Engineer: The target is a bacterial RelE/ParE family toxin from a type II toxin-antitoxin system.

Target sequence: MRVFKTKWFVRYARRERIKDQSLCEAIERAERGMIDADLGGGVIKQRVGRAGRGRSAGYRVLAAYRCGDRAVFLYGFAKNERDNIEDDELATLSEIATGWLTANDQGLMRALDGGFLQEVGYDEEKQDS

Starting nanobody: EVQLVESGGGLVQPGRSLTLSCAASGFNFRFYEYGWYRQAPGKQRELVAAISSLGIEYADSVKGRFTISRDNAKNSIYLQMNSLRPEDTALYYCARENLLALPPDSFVWGQGTQVTVSS

Computed backbone of the complex, before any changes:
């Protein structure tokens, strides 16, 4: 299981202080079948907390997800900014998600090397723990 | 079909103003971020201004003179260029930016509009 952040999400998580540990935990829950919302098209929504706060008071993060294979965090929002995403936004995210989920190893390597993707350590100690 | 069409370029005297426009079609306009880039002869393409959910960024050389804006209702992006200088002469490109996507889908470019600042 490999976990990644897009370049957009790296910037968002840094600004909002969303820790890699919270992202890894969200995917660990998904691997156990605990998905807060399955939006279809390979996109899941998981709740994560910000530093020093609980999961329920924090953020919604959207990831391209295939169980046992990979997760790519695409987008996020705070609950107080919006309740959900609109159908046309989801359609666009599903197209993007399909690209990440069907990418071969060479495509992922090029994205990592180019700085469009950053890997989160899933099979190692959680970062910042 | 995804299109970005720039307009508003031209020949102007130093110190004058121009407004560049970029009309977007064929995609969900409000989902993406946008920028204006320029390329002078013999130089690499450089960022002029970008507008994103995380803020607005300007190149140091245009700060205080240029203003980027977007109009989601009109699917359009604008660059107001004031106090133009000869060194602003370049081909100006509108870009749709999608840093959520696998390259090369991260950028879509328009055809460009020429701005020439000369006496």
């Amino acid at each position: 299981m490999r976990v990644f952040k897009t370049k957009w999400f790296v910037r968002y998580a840094r600004r909002e202080r969303i820790k890699d540990q919270s992202l890894c935990e969200a995917i660990e829950r998904a691997e156990r079948g605990m998905i807060d919302a399955d939006l279809g098209g390979g996109v899941i929504k998981q709740r994560v907390g910000r530093a020093g706060r609980g999961r329920s008071a924090g953020y919604r993060v959207l990831a391209a997800y295939r169980c046992g294979d990979r997760a790519v965090f695409l987008y996020g929002f705070a609950k107080n900014e919006r309740d959900n995403i609109e159908d046309d936004e989801l359609a666009t995210l599903s197209e993007i998600a399909t690209g990440w989920l069907t990418a071969n190893d060479q495509g992922l390597m090029r994205a990592l090397d180019g700085g469009f993707l950053q890997e989160v350590g899933y099979d190692e100690e959680k970062q910042d723990s | 079909e995804v299109q970005l069409v720039e307009s508003g370029g031209g020949l102007v005297q130093p110190g004058r103003s121009l407004t560049l426009s970029c009309a977007a079609s064929g995609f969900n306009f409000r989902f993406y971020e946008y920028g204006w880039y320029r390329q002078a002869p013999g130089k690499q393409r450089e960022l002029v201004a970008a507008i994103s959910s995380l803020g607005i960024e300007y190149a140091d050389s245009v700060k205080g003179r240029f203003t980027i804006s977007r109009d989601n209702a009109k699917n359009s992006i604008y660059l107001q260029m004031n106090s133009l200088r000869p060194e602003d002469t370049a081909l100006y490109y509108c870009a749709r930016e999608n840093l959520l996507a696998l390259p090369p889908d991260s950028f879509v470019w328009g055809q460009g509009t020429q701005v020439t600042v000369s006496s």

Analyst: All structures and outcomes here are computed predictions rather than measurements, so real binding may differ.

Engineer: Numbering each chain sequentially, what does L99T+L100H in the binder's CDR3 do?

Analyst: It ranks about the same, so the starting design remains the template. Both leucines become more polar, but neither design has a reliable placement on the target, leaving no contacts to compare.

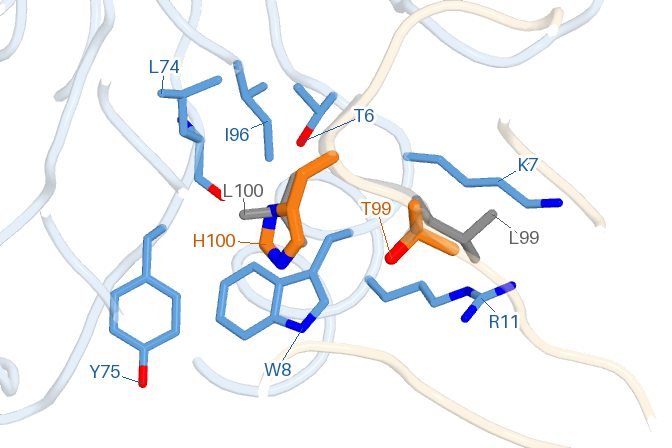
L99T+L100H near target K7, W8 and I96, with old side chains gray, new ones orange and target residues blue. In every panel, a dashed line is a polar contact in that particular model; some don't hold up in repeat predictions, and the text doesn't count them.

Engineer: What about S53L+P103A?

Analyst: That pair ranks worse. CDR2 gains a hydrophobic side chain and CDR3 loses a rigid proline, but with the placement still uncertain, the cause is unclear.

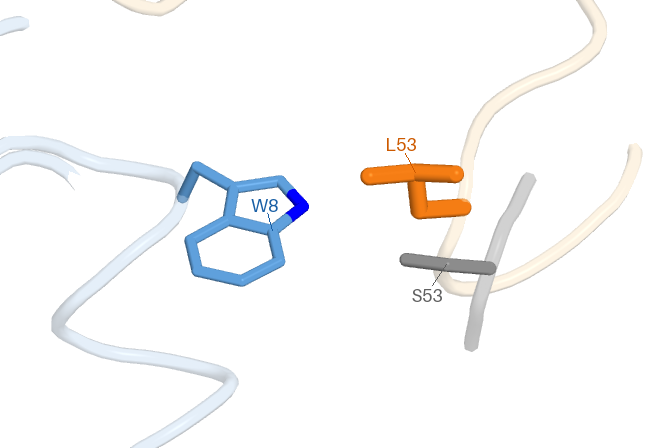
S53L beside target W8.

Engineer: And reversing a CDR2 charge with E57K?

Analyst: It is predicted to strengthen binding and becomes the template. The nanobody now adopts a credible pose, although its K57 makes no consistent contact with the target, so direct contacts don't explain the gain.

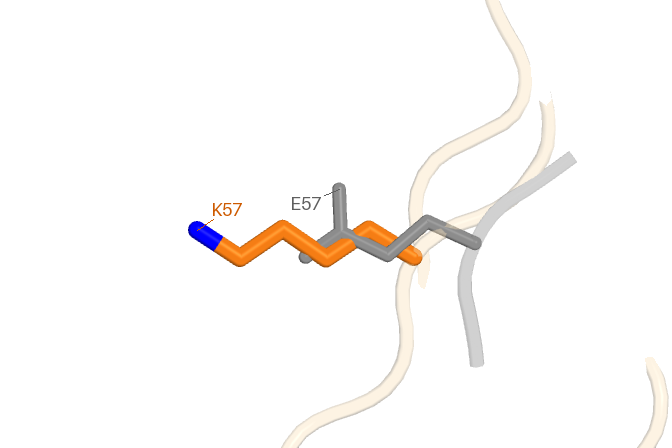
E57K, with no target residue near enough to draw.

Engineer: How does F29L+S106A fare on top of that?

Analyst: It ranks better, and both mutations carry forward. Binder position 29 in CDR1 has no stable contact before or after, while position 106 in CDR3 goes from resting against target F116 to grazing it.

The rest of CDR1 rearranges. Binder R30 gains a backbone hydrogen bond to target W8, binder F31 moves from target I96 to Y75, and binder E33 trades a hydrogen bond with target W8 for a salt bridge with R11. Binder N28 loses its hydrogen bond to target D88. This arrangement may fit better, but neither mutation can be credited alone.

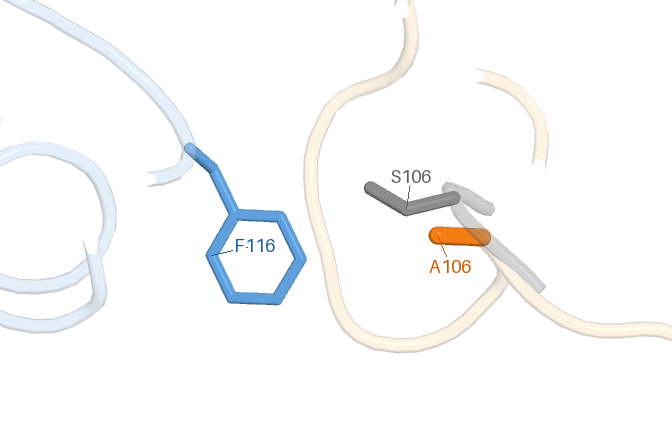
S106A beside target F116.

Engineer: What happens with L100D?

Analyst: It ranks far worse, and the pose becomes unreliable. The template's L100 nestles against target W8, L74 and I96, with its backbone hydrogen-bonded to target W100. Burying a charged aspartate in that hydrophobic pocket is probably costly.

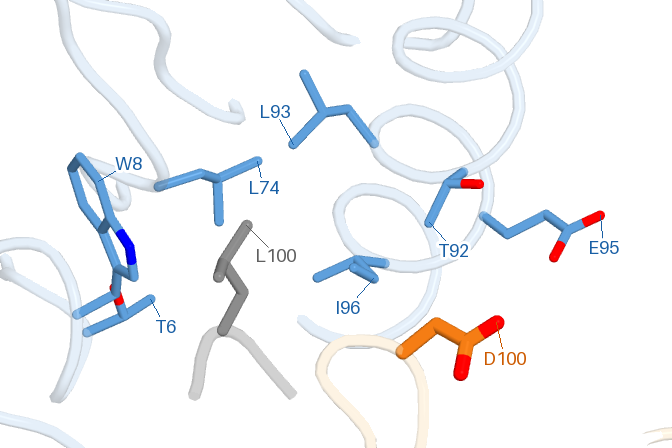
L100D laid onto the template's pose, near target W8, L74 and I96.

Engineer: What does Y32F+L100F give?

Analyst: Binding is predicted to weaken. Binder F100 keeps the leucine's contacts and adds target Y75, but in CDR1, position 32 loses its faint contact with target T92, and binder R30 no longer leans on target E89. The ring may fit the pocket awkwardly, though this round cannot separate the mutations.

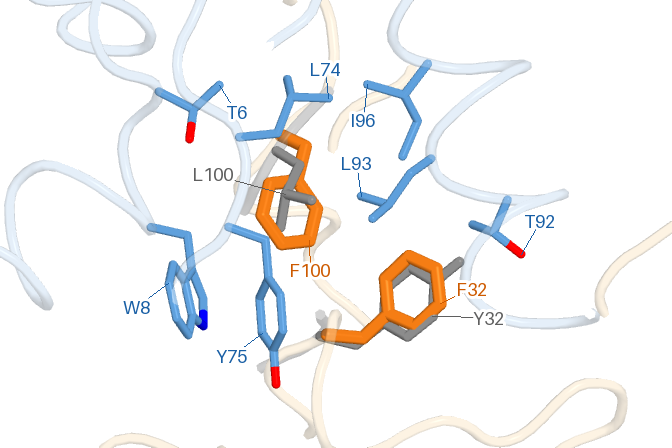
Y32F+L100F among target W8, L74, Y75, T92 and I96.

Engineer: And A101Y, one step along CDR3?

Analyst: It ranks worse than the template. The alanine lightly brushes target I96, W100 and F116, whereas tyrosine settles against I96 alone. A small side chain may let the loop sit better.

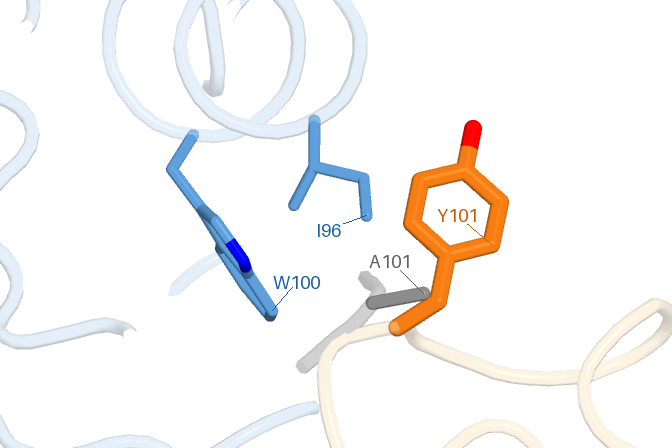
A101Y beside target I96 and W100.

Engineer: How does L100Y do by itself?

Analyst: It is predicted to weaken binding greatly. Like phenylalanine, tyrosine retains the pocket contacts and reaches target Y75, and binder S53 gains a hydrogen bond to target W8. Those additions don't explain the drop, but a bulky ring with a polar hydroxyl may suit the pocket poorly.

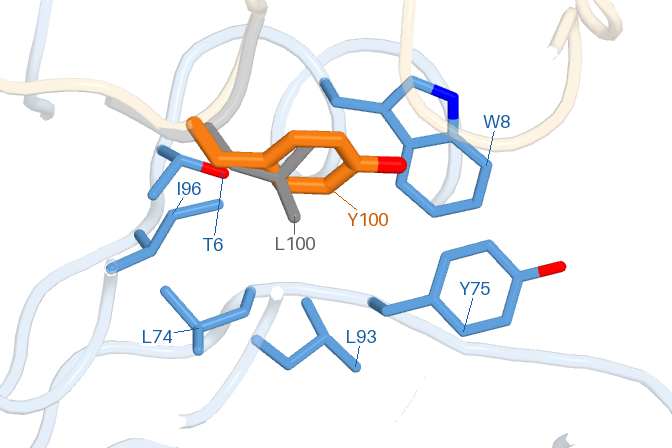
L100Y among target W8, L74, Y75 and I96.

Engineer: What about L102F?

Analyst: The ranking is essentially unchanged, so the template stays. Both side chains at this CDR3 position lie against target G99 and W100, and phenylalanine extends to target A103 and G107. Meanwhile, binder L99 loses its backbone hydrogen bond with target K7, possibly offsetting that reach.

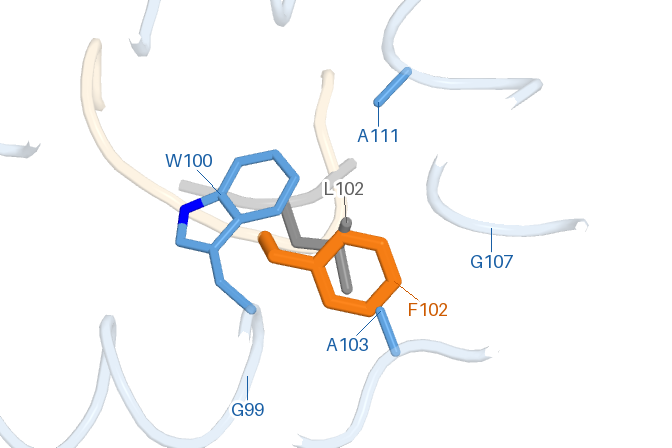
L102F near target G99, W100, A103 and G107.

Engineer: Suppose two side chains get shorter, with E33D+L102V?

Analyst: That design ranks far worse. Binder D33 keeps the salt bridge to target R11, while binder V102 holds target W100 but loses G99. Elsewhere, binder L54 reaches target R15, binder L100 reaches target T6, and binder K57 no longer sits near the like-charged target R11. Shorter side chains may fit less snugly despite those gains, but either mutation could be responsible.

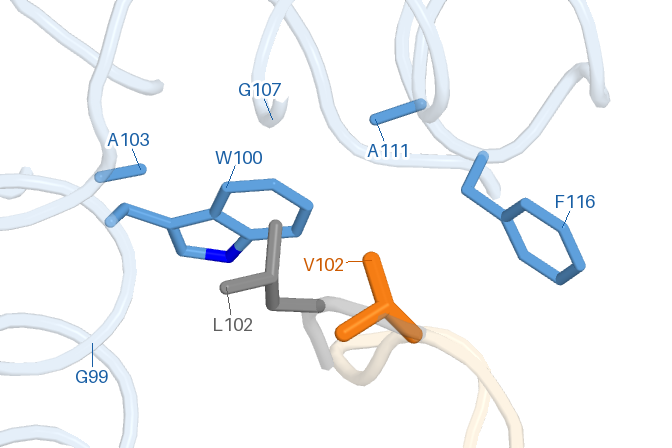
L102V near target G99 and W100.

Engineer: How does L99E turn out?

Analyst: It is predicted to weaken binding. The template's L99 rests on target W8 and pairs its backbone with those of target K7 and W8. Glutamate adds a salt bridge to target R11 and lies against K7, but loses the backbone bond to K7. Binder R30 also loses its backbone bond to target W8 and its packing against E89. The new charge pair apparently cannot compensate.

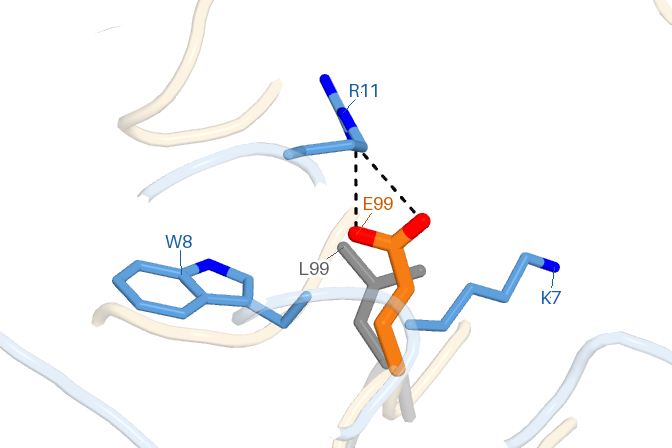
L99E beside target K7, W8 and R11.

Engineer: And L99P at the same position?

Analyst: It ranks level with the template and is not kept. Proline preserves the backbone bonds with target K7 and W8 and still touches W8, suggesting that backbone pairing matters more here than leucine itself. Binder L29 gains contact with target D88, E89 and T92, while binder R30 and F31 stop packing against E89, and R30 loses its backbone bond to target W8.

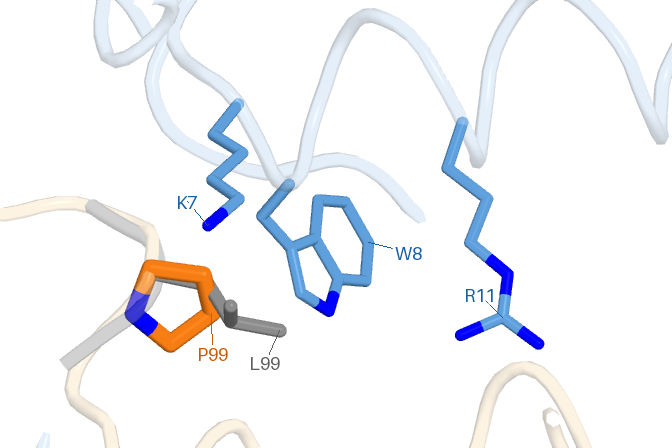
L99P beside target K7, W8 and R11.

Engineer: What comes of L102P+A106P?

Analyst: Together they are predicted to strengthen binding, and both enter the template. Binder P102 keeps contact with target G99 and W100, binder P106 sits against target F116 where alanine only skimmed it, and the binder's existing P103 now meets target W100. Prolines restrict the backbone and may hold CDR3 against these aromatic rings, though their separate contributions are unknown.

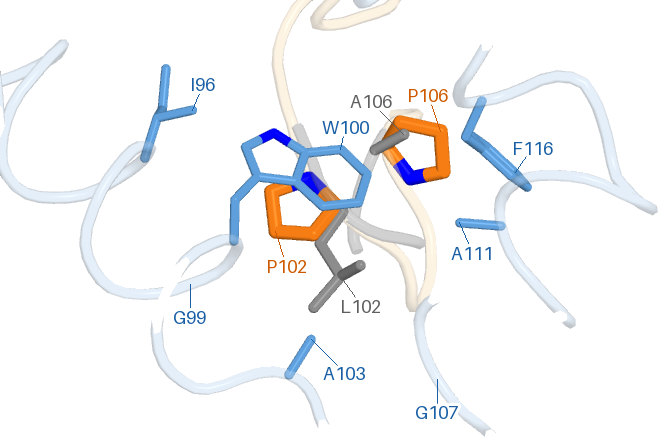
L102P+A106P near target G99, W100 and F116.

Engineer: What does L100I do?

Analyst: It ranks better and becomes the template. Isoleucine keeps the contacts with target W8, L74 and I96 and the backbone bond to target W100, and adds target T6. It is as large as leucine but branches nearer the backbone, which may match the pocket more closely.

In CDR1, binder L29, R30 and F31 gain contact with target T92, Y75 and W8, respectively. Target E89 loses its salt bridge with binder R30 and its contact with F31.

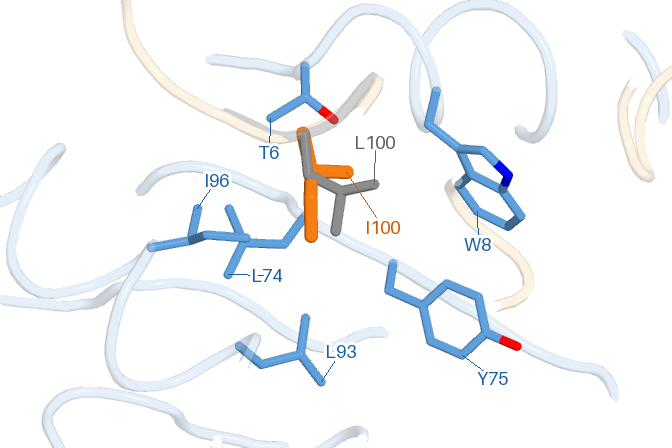
L100I among target T6, W8, L74 and I96.

Engineer: How about I100A+A101L?

Analyst: Binding is predicted to weaken sharply. Binder A100 keeps target I96 and the backbone bond but loses target T6, W8 and L74. Binder L101 engages only target I96, and binder P106 leaves target F116. Binder R30 regains its salt bridge and binder L54 forms a backbone bond to target R15, without rescuing the design. An underfilled pocket is a plausible cause, though bulk at 101 may contribute.

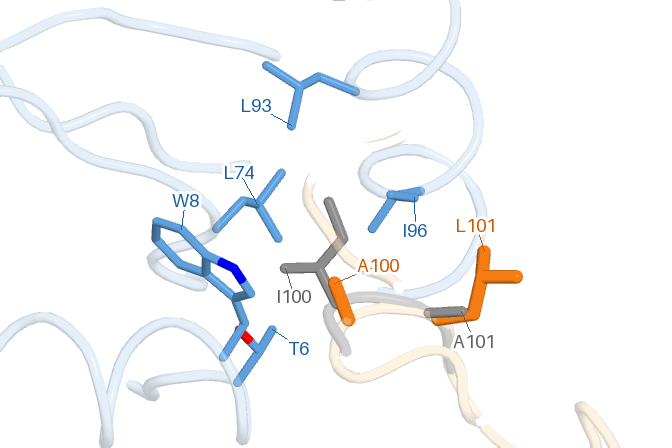
I100A+A101L near target T6, W8, L74 and I96.

Engineer: And E97W+I100N?

Analyst: This round ranks far worse. In CDR3, E97 loses its salt bridge to target K7, and the tryptophan finds no lasting partner. Binder N100 still touches target W8 and I96, but swaps packing for hydrogen bonds at target T6 and the L74 backbone. Binder R30 and L99 lose their backbone bonds to target W8, and binder P106 loses target F116, although R30 again pairs with target E89. Both the lost charge pair and a polar group in the pocket could be to blame.

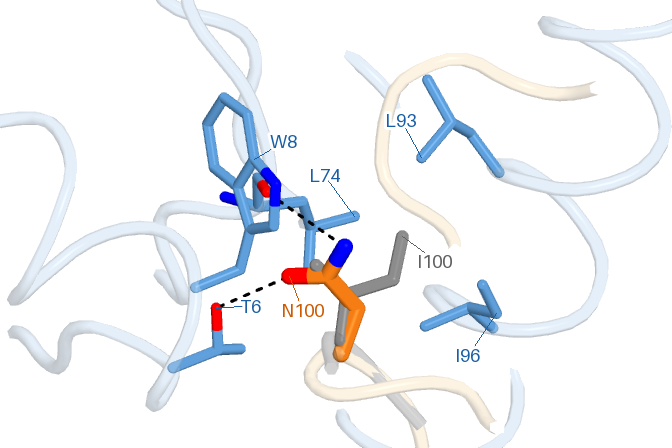
I100N among target T6, W8, L74 and I96.

Engineer: Which design comes out best overall?

Analyst: The template carrying F29L+E57K+L100I+L102P+S106P, which ranks far better than the start and has a confidently predicted interface.

Its sequence: EVQLVESGGGLVQPGRSLTLSCAASGFNLRFYEYGWYRQAPGKQRELVAAISSLGIKYADSVKGRFTISRDNAKNSIYLQMNSLRPEDTALYYCARENLIAPPPDPFVWGQGTQVTVSS

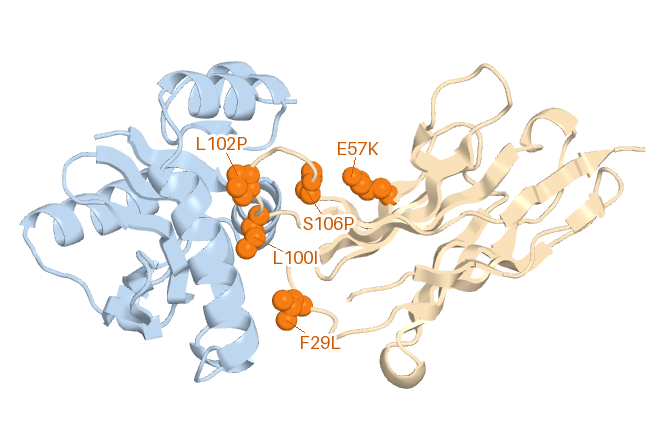
The whole final complex, with the target pale blue, the binder pale orange and side chains that differ from the start as orange spheres.

Engineer: What does this target want from a binder?

Analyst: The predictions favor a medium-sized, branched hydrophobic residue at binder position 100, with isoleucine the best of those tried against target T6, W8, L74 and I96. Beside it, they favor leucine or proline at 99, pairing backbones with target K7 and W8, and a small alanine at 101. Binder prolines at 102, 103 and 106 cover the surface around target W100 and F116.

Around that core, the best model places the binder's aromatic F31 against target W8, Y75, T92 and L93, and its hydrophobic L54 against target W8, R11 and Y12. Binder R30 hydrogen-bonds to target W8 and Y75, while the binder's acidic E33 and E97 pair with target R11 and K7. Lysine is favored over glutamate at binder 57 despite ending up near target R11, for reasons the contacts don't reveal.

The predictions argue against aspartate or tyrosine at binder 100, glutamate at 99 and tyrosine at 101. Phenylalanine, alanine and asparagine at 100 also look unfavorable, as do shortening 33 and 102 and replacing the acid at 97, but that evidence comes only from paired mutations. Added contacts alone often fail to improve the ranking, so preserving the pocket fit and backbone pairing appears the safer priority.